# Swapping side chains on a minibinder for a CheW-like domain

The target is a bacterial CheW-like domain-containing protein.

Target sequence: MAVHEPEARQSYLVFACGSSWYAVPADSAAEVVTFPELTRVPGAPAHLLGVFAHRGEVIPVVDMGLLVGGASQSSRRAVLVRLPRGTLALTATTVAGVSPVTGALEPLGSAGVQVHLRGPAKSGPRDVAVIDPEGLFDHLSQGA

Starting minibinder: MSKKRKLKMSEKEILEKIEKYLKNPELLIEMLKNAEDPKAKEEFLIMLEEQVEKQEKEEKEKQ

The two are predicted to dock like this:
């Protein structure tokens, strides 16, 4: 079957941080949590708020607002994104649930974190940026 | 819990056990490599040590 539109079977967990909407592949989205007090990471970029222990993992919490060059949203909630190499927590102010996403899914920029965000894309009436979780993990692993 | 804890392991030992027992070893190692504040680095190392010890104990209890 042709790939002229995103497949109806591919589902995403859709969430917001502030006024910006994001989508992660549903098969990578493990759960939504309220994270506890974080342990600071010395020398880390501002968008890496800290880490917490969860089910035998040390999970970094990424402020999505700060990550994309915007304002911090002071959320204690996060979407956990599970990857073979580990789990990331992405801050969320609103979680909309699982739905299909349609769009071009091309990198939103040519450098930095924008290489790992895809679009233009929609979840129903919402404009969303589709996160490439492996790319985001690589970005963070290189000190960014 | 809220009590101050001292490190039992050296940084080298912690790094070796992160790779054996924890996920995210690359990211955690990078965070440690960039740590310059000795007090904050010690706090981070203490947390990592606790998680390694917990996973090590759980592996023993599977017998």
């Amino acid at each position: 079957m042709a790939v002229h539109e995103p497949e109806a079977r591919q589902s995403y967990l859709v969430f917001a941080c502030g006024s910006s909407w994001y989508a992660v592949p549903a098969d990578s989205a493990a759960e939504v949590v309220t994270f506890p007090e974080l342990t600071r990471v010395p020398g880390a970029p501002a968008h890496l708020l800290g880490v917490f222990a969860h089910r035998g993992e040390v999970i970094p919490v990424v402020d999505m607002g700060l990550l994309v060059g915007g304002a911090s949203q002071s959320s204690r909630r996060a979407v956990l994104v599970r990857l073979p190499r580990g789990t990331l927590a992405l801050t969320a102010t609103t979680v909309a649930g699982v739905s299909p996403v349609t769009g071009a899914l091309e990198p939103l920029g040519s450098a930095g974190v924008q290489v790992h965000l895809r679009g233009p894309a929609k979840s129903g009436p919402r404009d969303v940026a589709v996160i490439d979780p492996e790319g985001l993990f690589d970005h963070l692993s290189q000190g960014a | 819990m809220s009590k101050k804890r001292k490190l039992k392991m050296s940084e080298k030992e912690i790094l070796e056990k992160i790779e054996k027992y924890l996920k995210n070893p690359e990211l955690l190692i990078e965070m440690l490599k960039n740590a310059e504040d000795p007090k904050a680095k010690e706090e981070f190392l203490i947390m990592l040590e606790e998680q390694v010890e917990k996973q090590e104990k759980e592996e023993k209890e599977k017998q």

Every structure and binding outcome here is computed, and none is measured.

## 1. L22->Y

The binder's loop residue L22 only grazes the target's G56 and V58. The mutant comes out behind in the prediction and has no reliable pose. A tyrosine ring may be too bulky for this spot.

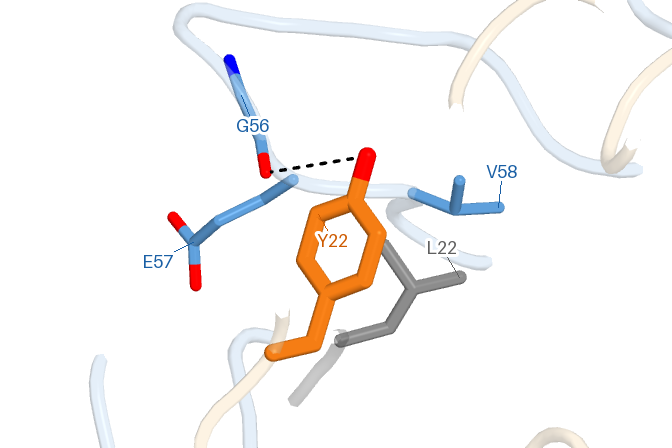
L22->Y near target G56, E57 and V58, with the old side chain in gray, the new one in orange and target residues in blue. These views use one predicted model apiece and draw its polar contacts as dashes; a bond that most other predictions lack is treated as absent in the text.

## 2. L28->G

L28, in the binder's second helix, rests against target V58. The swap is predicted to be harmless, and the starting design remains the incumbent. Glycine makes no lasting contact, and binder M47 loses target V51, F52 and A53, so this packing seems dispensable at this stage.

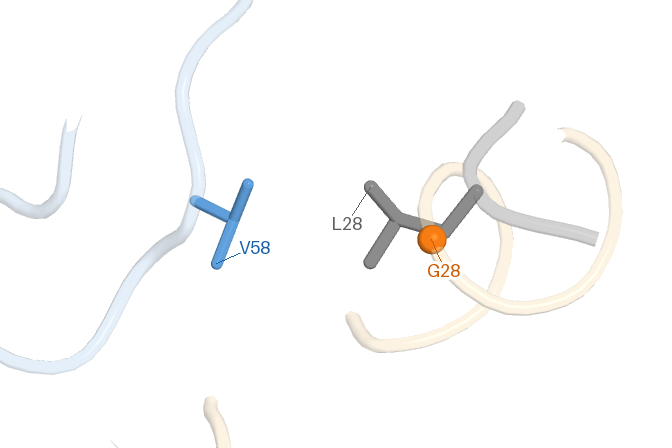
L28->G beside target V58.

## 3. L28->F + F44->N

Binder L28 touches target V58, while F44, in the third helix, lies on target V51. Predicted binding is much weaker, with no dependable pose. Crowding at position 28 or the loss of a nonpolar ring at 44 could be responsible.

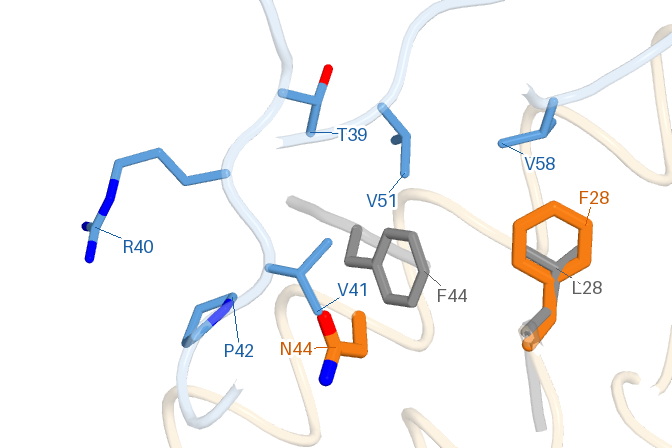
L28->F + F44->N with target V41, P42, V51 and V58.

## 4. E43->D + F44->R

In the third helix, E43 brushes target T39 and F44 covers target V51. This mutant comes out ahead in the prediction and becomes the incumbent.

The binder shifts. D43 meets target P42, while R44 lies along V41 and P42 and hydrogen-bonds to the backbone of P42 and G43. Arginine plausibly suits this target loop, offering a long stem for packing and a tip that donates hydrogen bonds, though neither swap is tested alone.

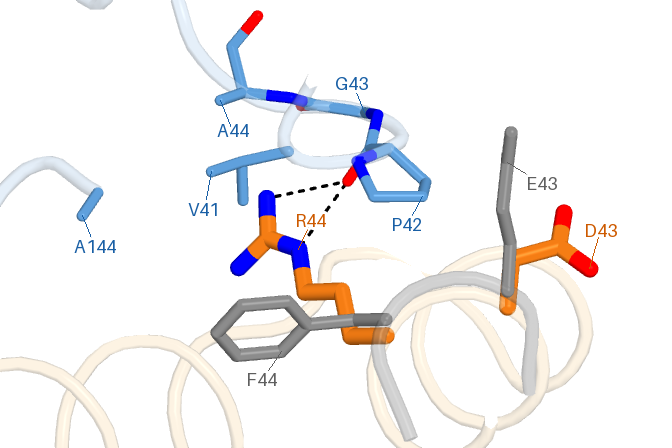
E43->D + F44->R by target V41, P42 and G43, with the old binder laid onto the new pose.

## 5. N34->Y

N34, in the second helix, now hydrogen-bonds to the backbone of target S141. The swap is predicted to be very harmful, leaving no credible pose. Tyrosine removes the bonding amide, and its ring may not fit with these neighbors.

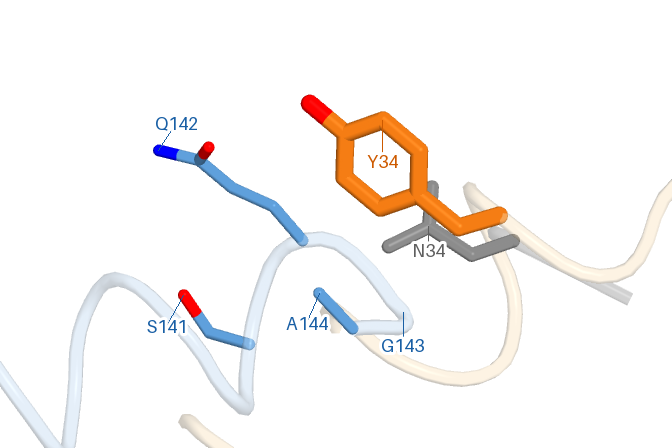
N34->Y near target S141, Q142 and G143.

## 6. R44->Y

Binder R44 holds the target's V41–G43 loop through packing and backbone hydrogen bonds. Predicted binding is about the same with tyrosine, so arginine stays. In a shifted pose, Y44 contacts target P42 and V51, suggesting that ring packing can substitute for those hydrogen bonds.

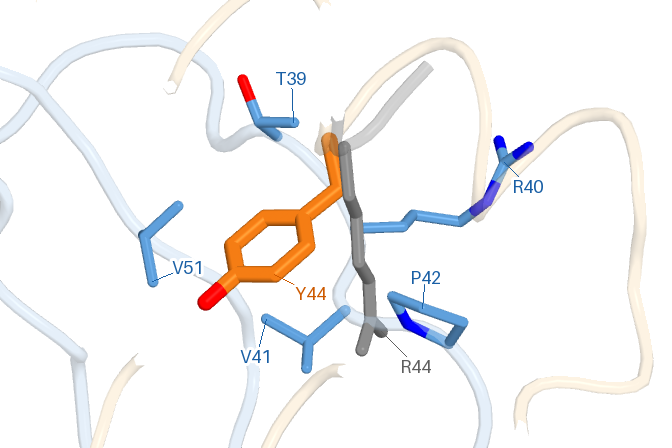
R44->Y by target V41, P42 and V51, with the old binder laid onto the new pose.

## 7. D43->I + Q51->Y

Both sit in the third helix, D43 against target P42 and Q51 against target V58. The mutant falls far behind in the prediction. Each swap trades a polar group for a more hydrophobic one, but without a trustworthy pose the cause is unclear.

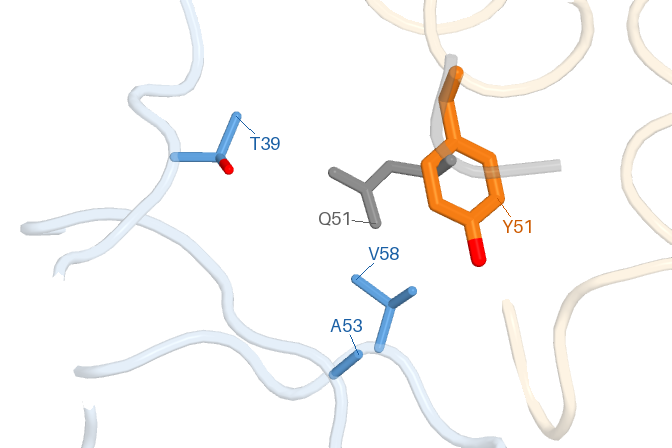
Q51->Y near target T39, A53 and V58.

## 8. L27->F + R44->A + M47->L

L27, in the second helix, nestles among target P60, F137, L140 and S141. Binder R44 holds the V41–G43 loop, and M47 touches V41. Predicted binding is much weaker, and no convincing pose emerges. Phenylalanine may overfill the leucine's site and alanine lacks arginine's reach, but the effects cannot be separated.

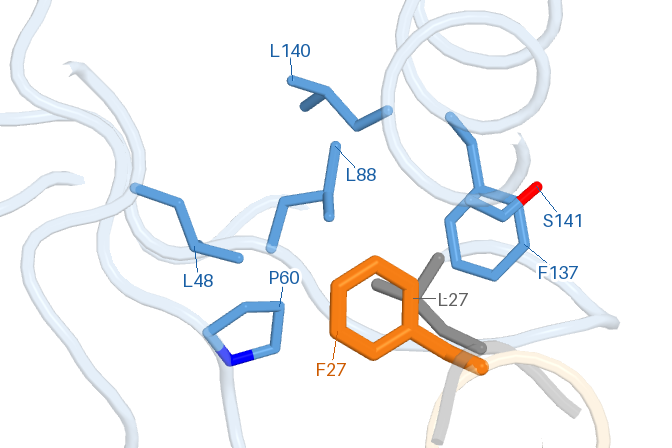
L27->F among target P60, F137, L140 and S141.

## 9. R44->M

Binder R44 both packs against and hydrogen-bonds to the target loop around P42. Methionine is predicted to be harmful. The pose moves, and M44 only skims target T39, V41 and V51. It probably offers neither arginine's polar tip nor tyrosine's broad face to hold P42.

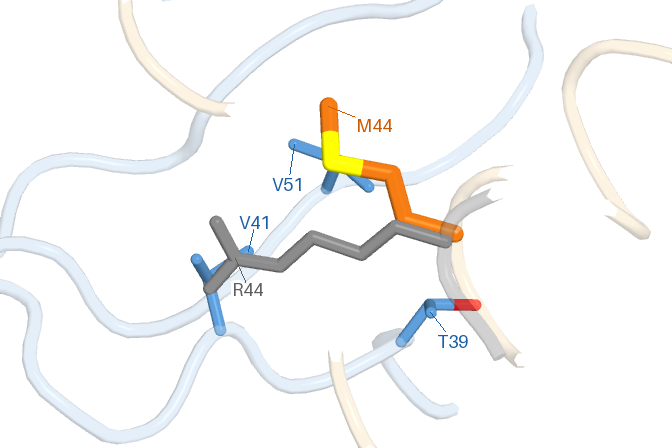
R44->M by target T39, V41 and V51, with the old binder laid onto the new pose.

## 10. E30->Y

E30, in the second helix, leans on target S141. The mutant comes out far behind in the prediction, without a settled pose. Added bulk could be the trouble, or lost charge near target R85, but the contacts do not say.

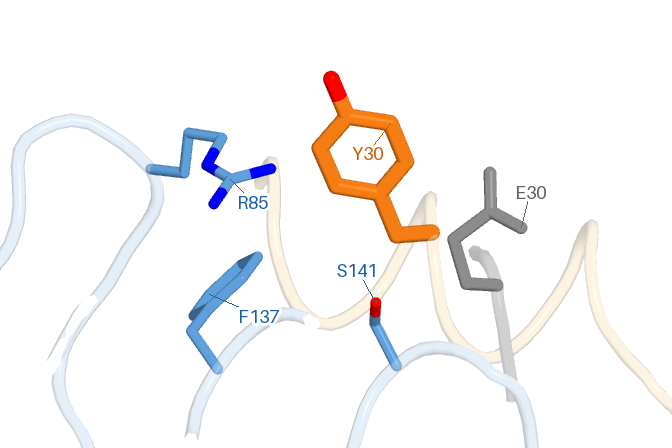
E30->Y near target R85, F137 and S141.

## 11. L28->T + E36->M

Binder L28 contacts target V58, and loop residue E36 hardly reaches target G43. Together the swaps are predicted to be very harmful, and no reliable pose results. Since glycine is tolerated at 28, lost leucine packing alone is an unlikely explanation.

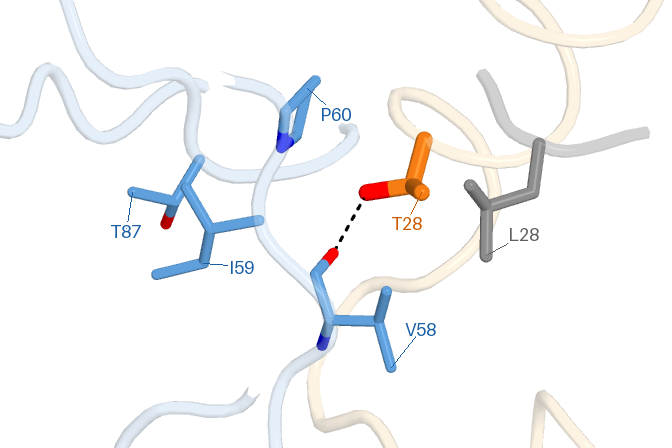
L28->T near target V58, I59 and P60.

## 12. A40->E + R44->M + Q51->R

Along the third helix, A40 has no persistent target contact, R44 holds the target's P42 loop, and Q51 touches target V58. Predicted binding is much weaker, with the pose uncertain. M44 is already unfavorable alone, and the new charges may add to the cost.

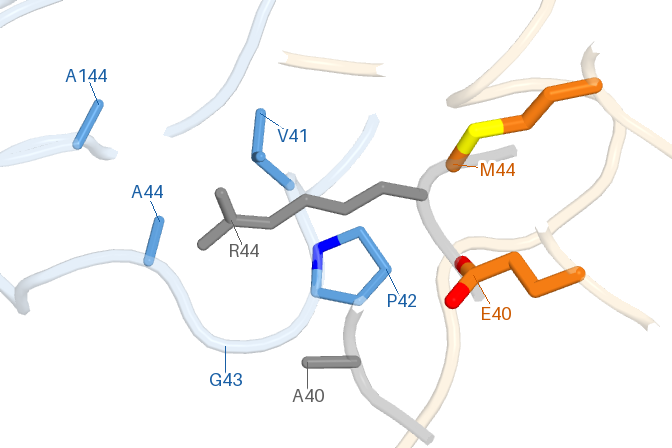
A40->E + R44->M by target V41, P42 and G43, with the mutant laid onto the earlier design's pose.

## 13. Y21->P + R44->H

Y21, in the first helix, grazes target G56, while R44 bonds to the backbone of target P42 and G43. The mutant lands far behind in the prediction and has no dependable pose. Proline may distort the helix, or histidine may be too short.

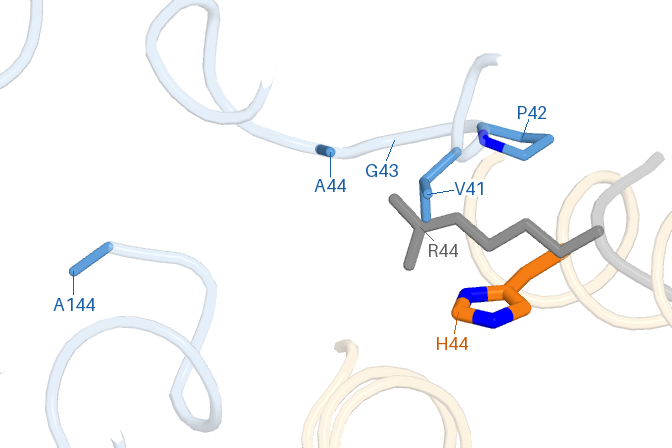
R44->H beside target V41, P42 and G43.

## 14. K23->F + E30->D

Binder loop residue K23 hydrogen-bonds to the backbone of target R55 and G56, and E30 touches target S141. Predicted binding is weaker. D30 still reaches S141, and F23 keeps the backbone bond to G56 while resting on E57. However, the R55 bond disappears, as does binder N24's bond to E57, so eroded polar contacts are a plausible cause.

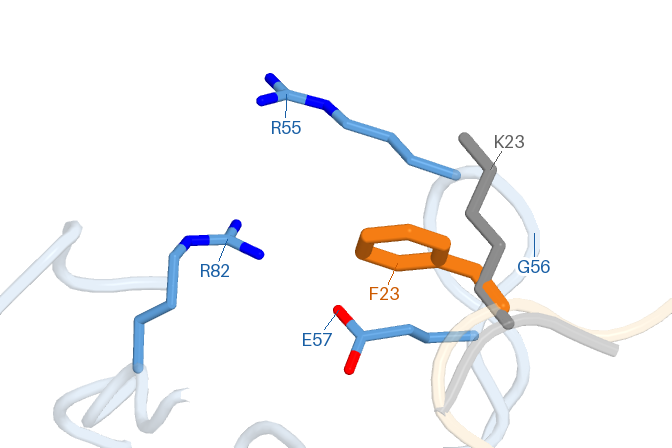
K23->F near target R55, G56 and E57.

## 15. L22->I

In the incumbent, loop residue L22 sits against target V58. The mutant comes out far ahead in the prediction and takes over as incumbent. I22 also touches V58, and binder M47 gains target T39, changes too modest to explain the gain. Isoleucine's branching near the backbone may steady the loop without tyrosine's bulk.

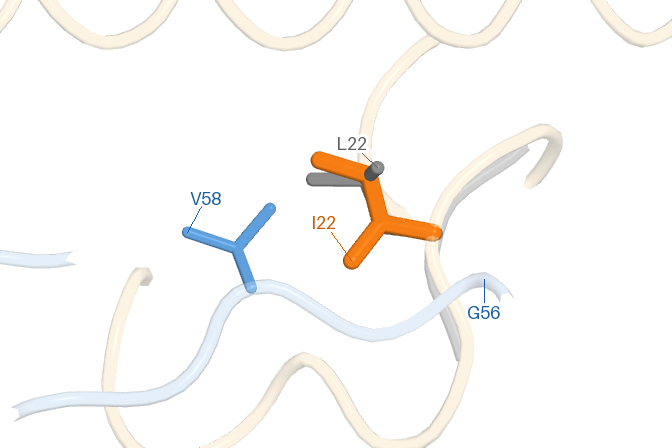
L22->I beside target G56 and V58.

## 16. N34->Y + R44->F + M47->F

Binder N34 bonds to the backbone of target S141 and touches Q142. R44 holds the target's V41–G43 loop, and M47 contacts T39 and V41. The combination is predicted to be helpful and joins D43 and I22 in a new incumbent.

Y34 lies among target V41, G43, A44, L48 and G143 and hydrogen-bonds to the backbone of L140. F44 covers V41 and P42, while F47 spreads over T39, V51, F52, A53 and V58. The rings appear to suit this largely nonpolar surface. Because N34->Y does badly in mutant 5, its fit probably depends on the accompanying swaps or on I22.

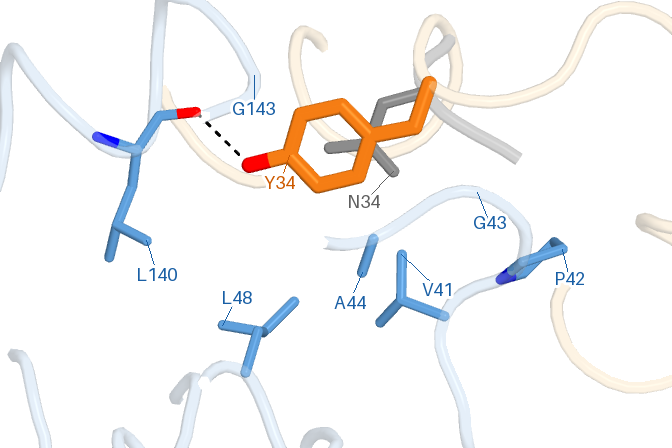
N34->Y among target V41, G43, A44, L48, L140 and G143, with the old binder laid onto the new pose.

## 17. N24->Y + F44->L + F47->L

Binder loop residue N24 hydrogen-bonds to target E57 and touches R85 and G86. F44 covers target V41 and P42, and F47 spans T39 and the strands around V51 and V58. The mutant comes out behind in the prediction.

Y24 contacts target E57 and P84–G86 but makes no hydrogen bond. L44 loses P42, L47 retains only T39, and binder K23 releases R55 and G56. Both thinner packing and lost hydrogen bonds may contribute.

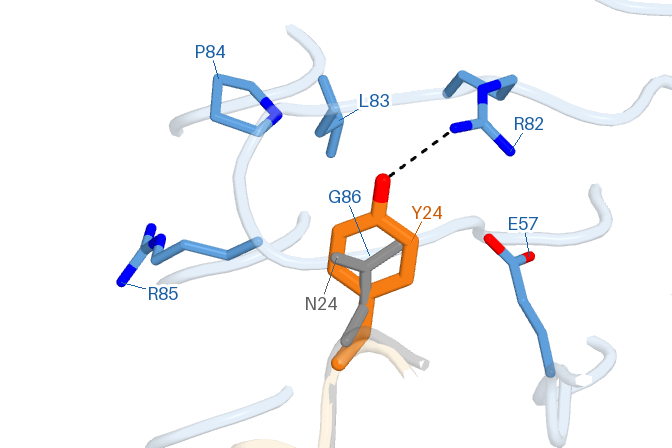
N24->Y near target E57, P84, R85 and G86.

## 18. F47->Q

Binder F47 lies across target T39, V51, F52, A53 and V58. With glutamine, predicted binding is much weaker. Q47 merely brushes T39, and the bonds from binder K23 to target R55 and binder N24 to target E57 vanish. A flexible polar side chain seems a poor cover for this hydrophobic patch.

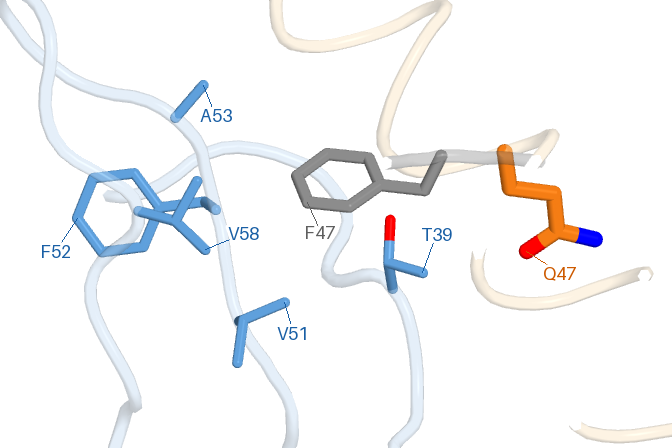
F47->Q over target T39, V51, F52, A53 and V58.

## 19. Q51->Y

Binder Q51 now rests on target A53. The swap is predicted to be very harmful. Y51 contacts target G56, E57 and V58 and bonds to the G56 backbone, but the binder shifts and its K23 loses R55 and G56. The ring seems to gain its contacts by displacing more useful ones.

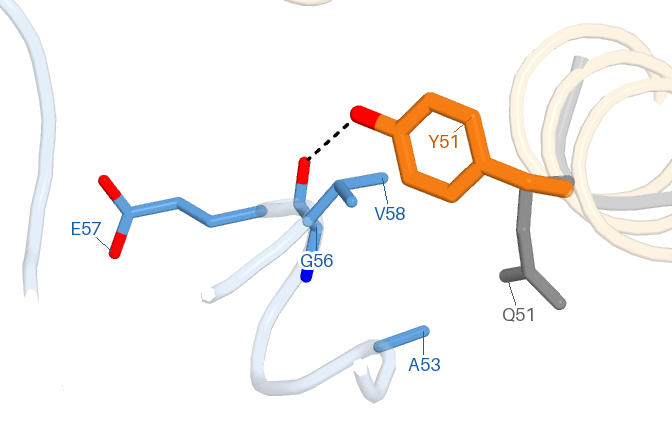
Q51->Y near target A53, G56, E57 and V58.

## What the predictions favor on this target

The best design is mutant 16, far ahead of the start in the prediction and with a confidently modelled interface. It carries L22->I + N34->Y + E43->D + M47->F, with position 44 back to its original phenylalanine.

Final minibinder: MSKKRKLKMSEKEILEKIEKYIKNPELLIEMLKYAEDPKAKEDFLIFLEEQVEKQEKEEKEKQ

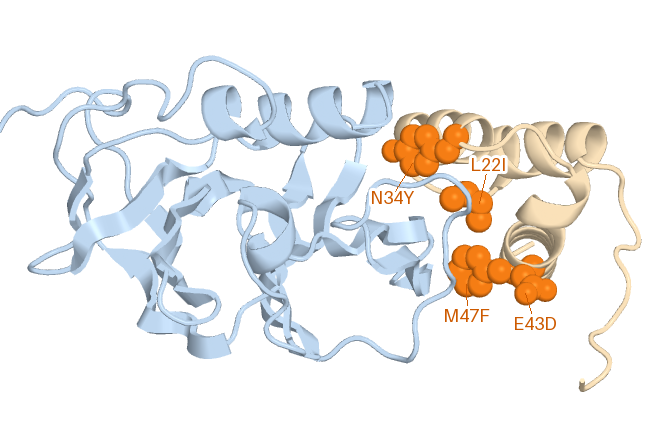
The final complex, with the target in pale blue, the binder in pale orange and side chains that differ from the start as orange spheres.

The predictions favor a hydrophobic center. Binder L27 meets target P60, F137 and L140, and M31 meets V41, L48, V51 and P60, though neither is tested alone. Position 47 favors a broad nonpolar ring over the target's strands. Position 44 does best with a side chain that engages target P42, whether aromatic or arginine. Tyrosine at 34 fits beside target L48 and L140, but is favored only in the company of I22, F44 and F47.

At the rim, the favored design has compact, branched isoleucine at 22 and keeps its polar contacts: binder K23 with the backbone of target R55 and G56, N24 with E57, and E26 in a salt bridge with R85.

The predictions argue against tyrosine at binder positions 22, 30 and 51, methionine at 44 and glutamine at 47. They also discourage swaps that add contacts while pulling binder K23 away from the target's backbone.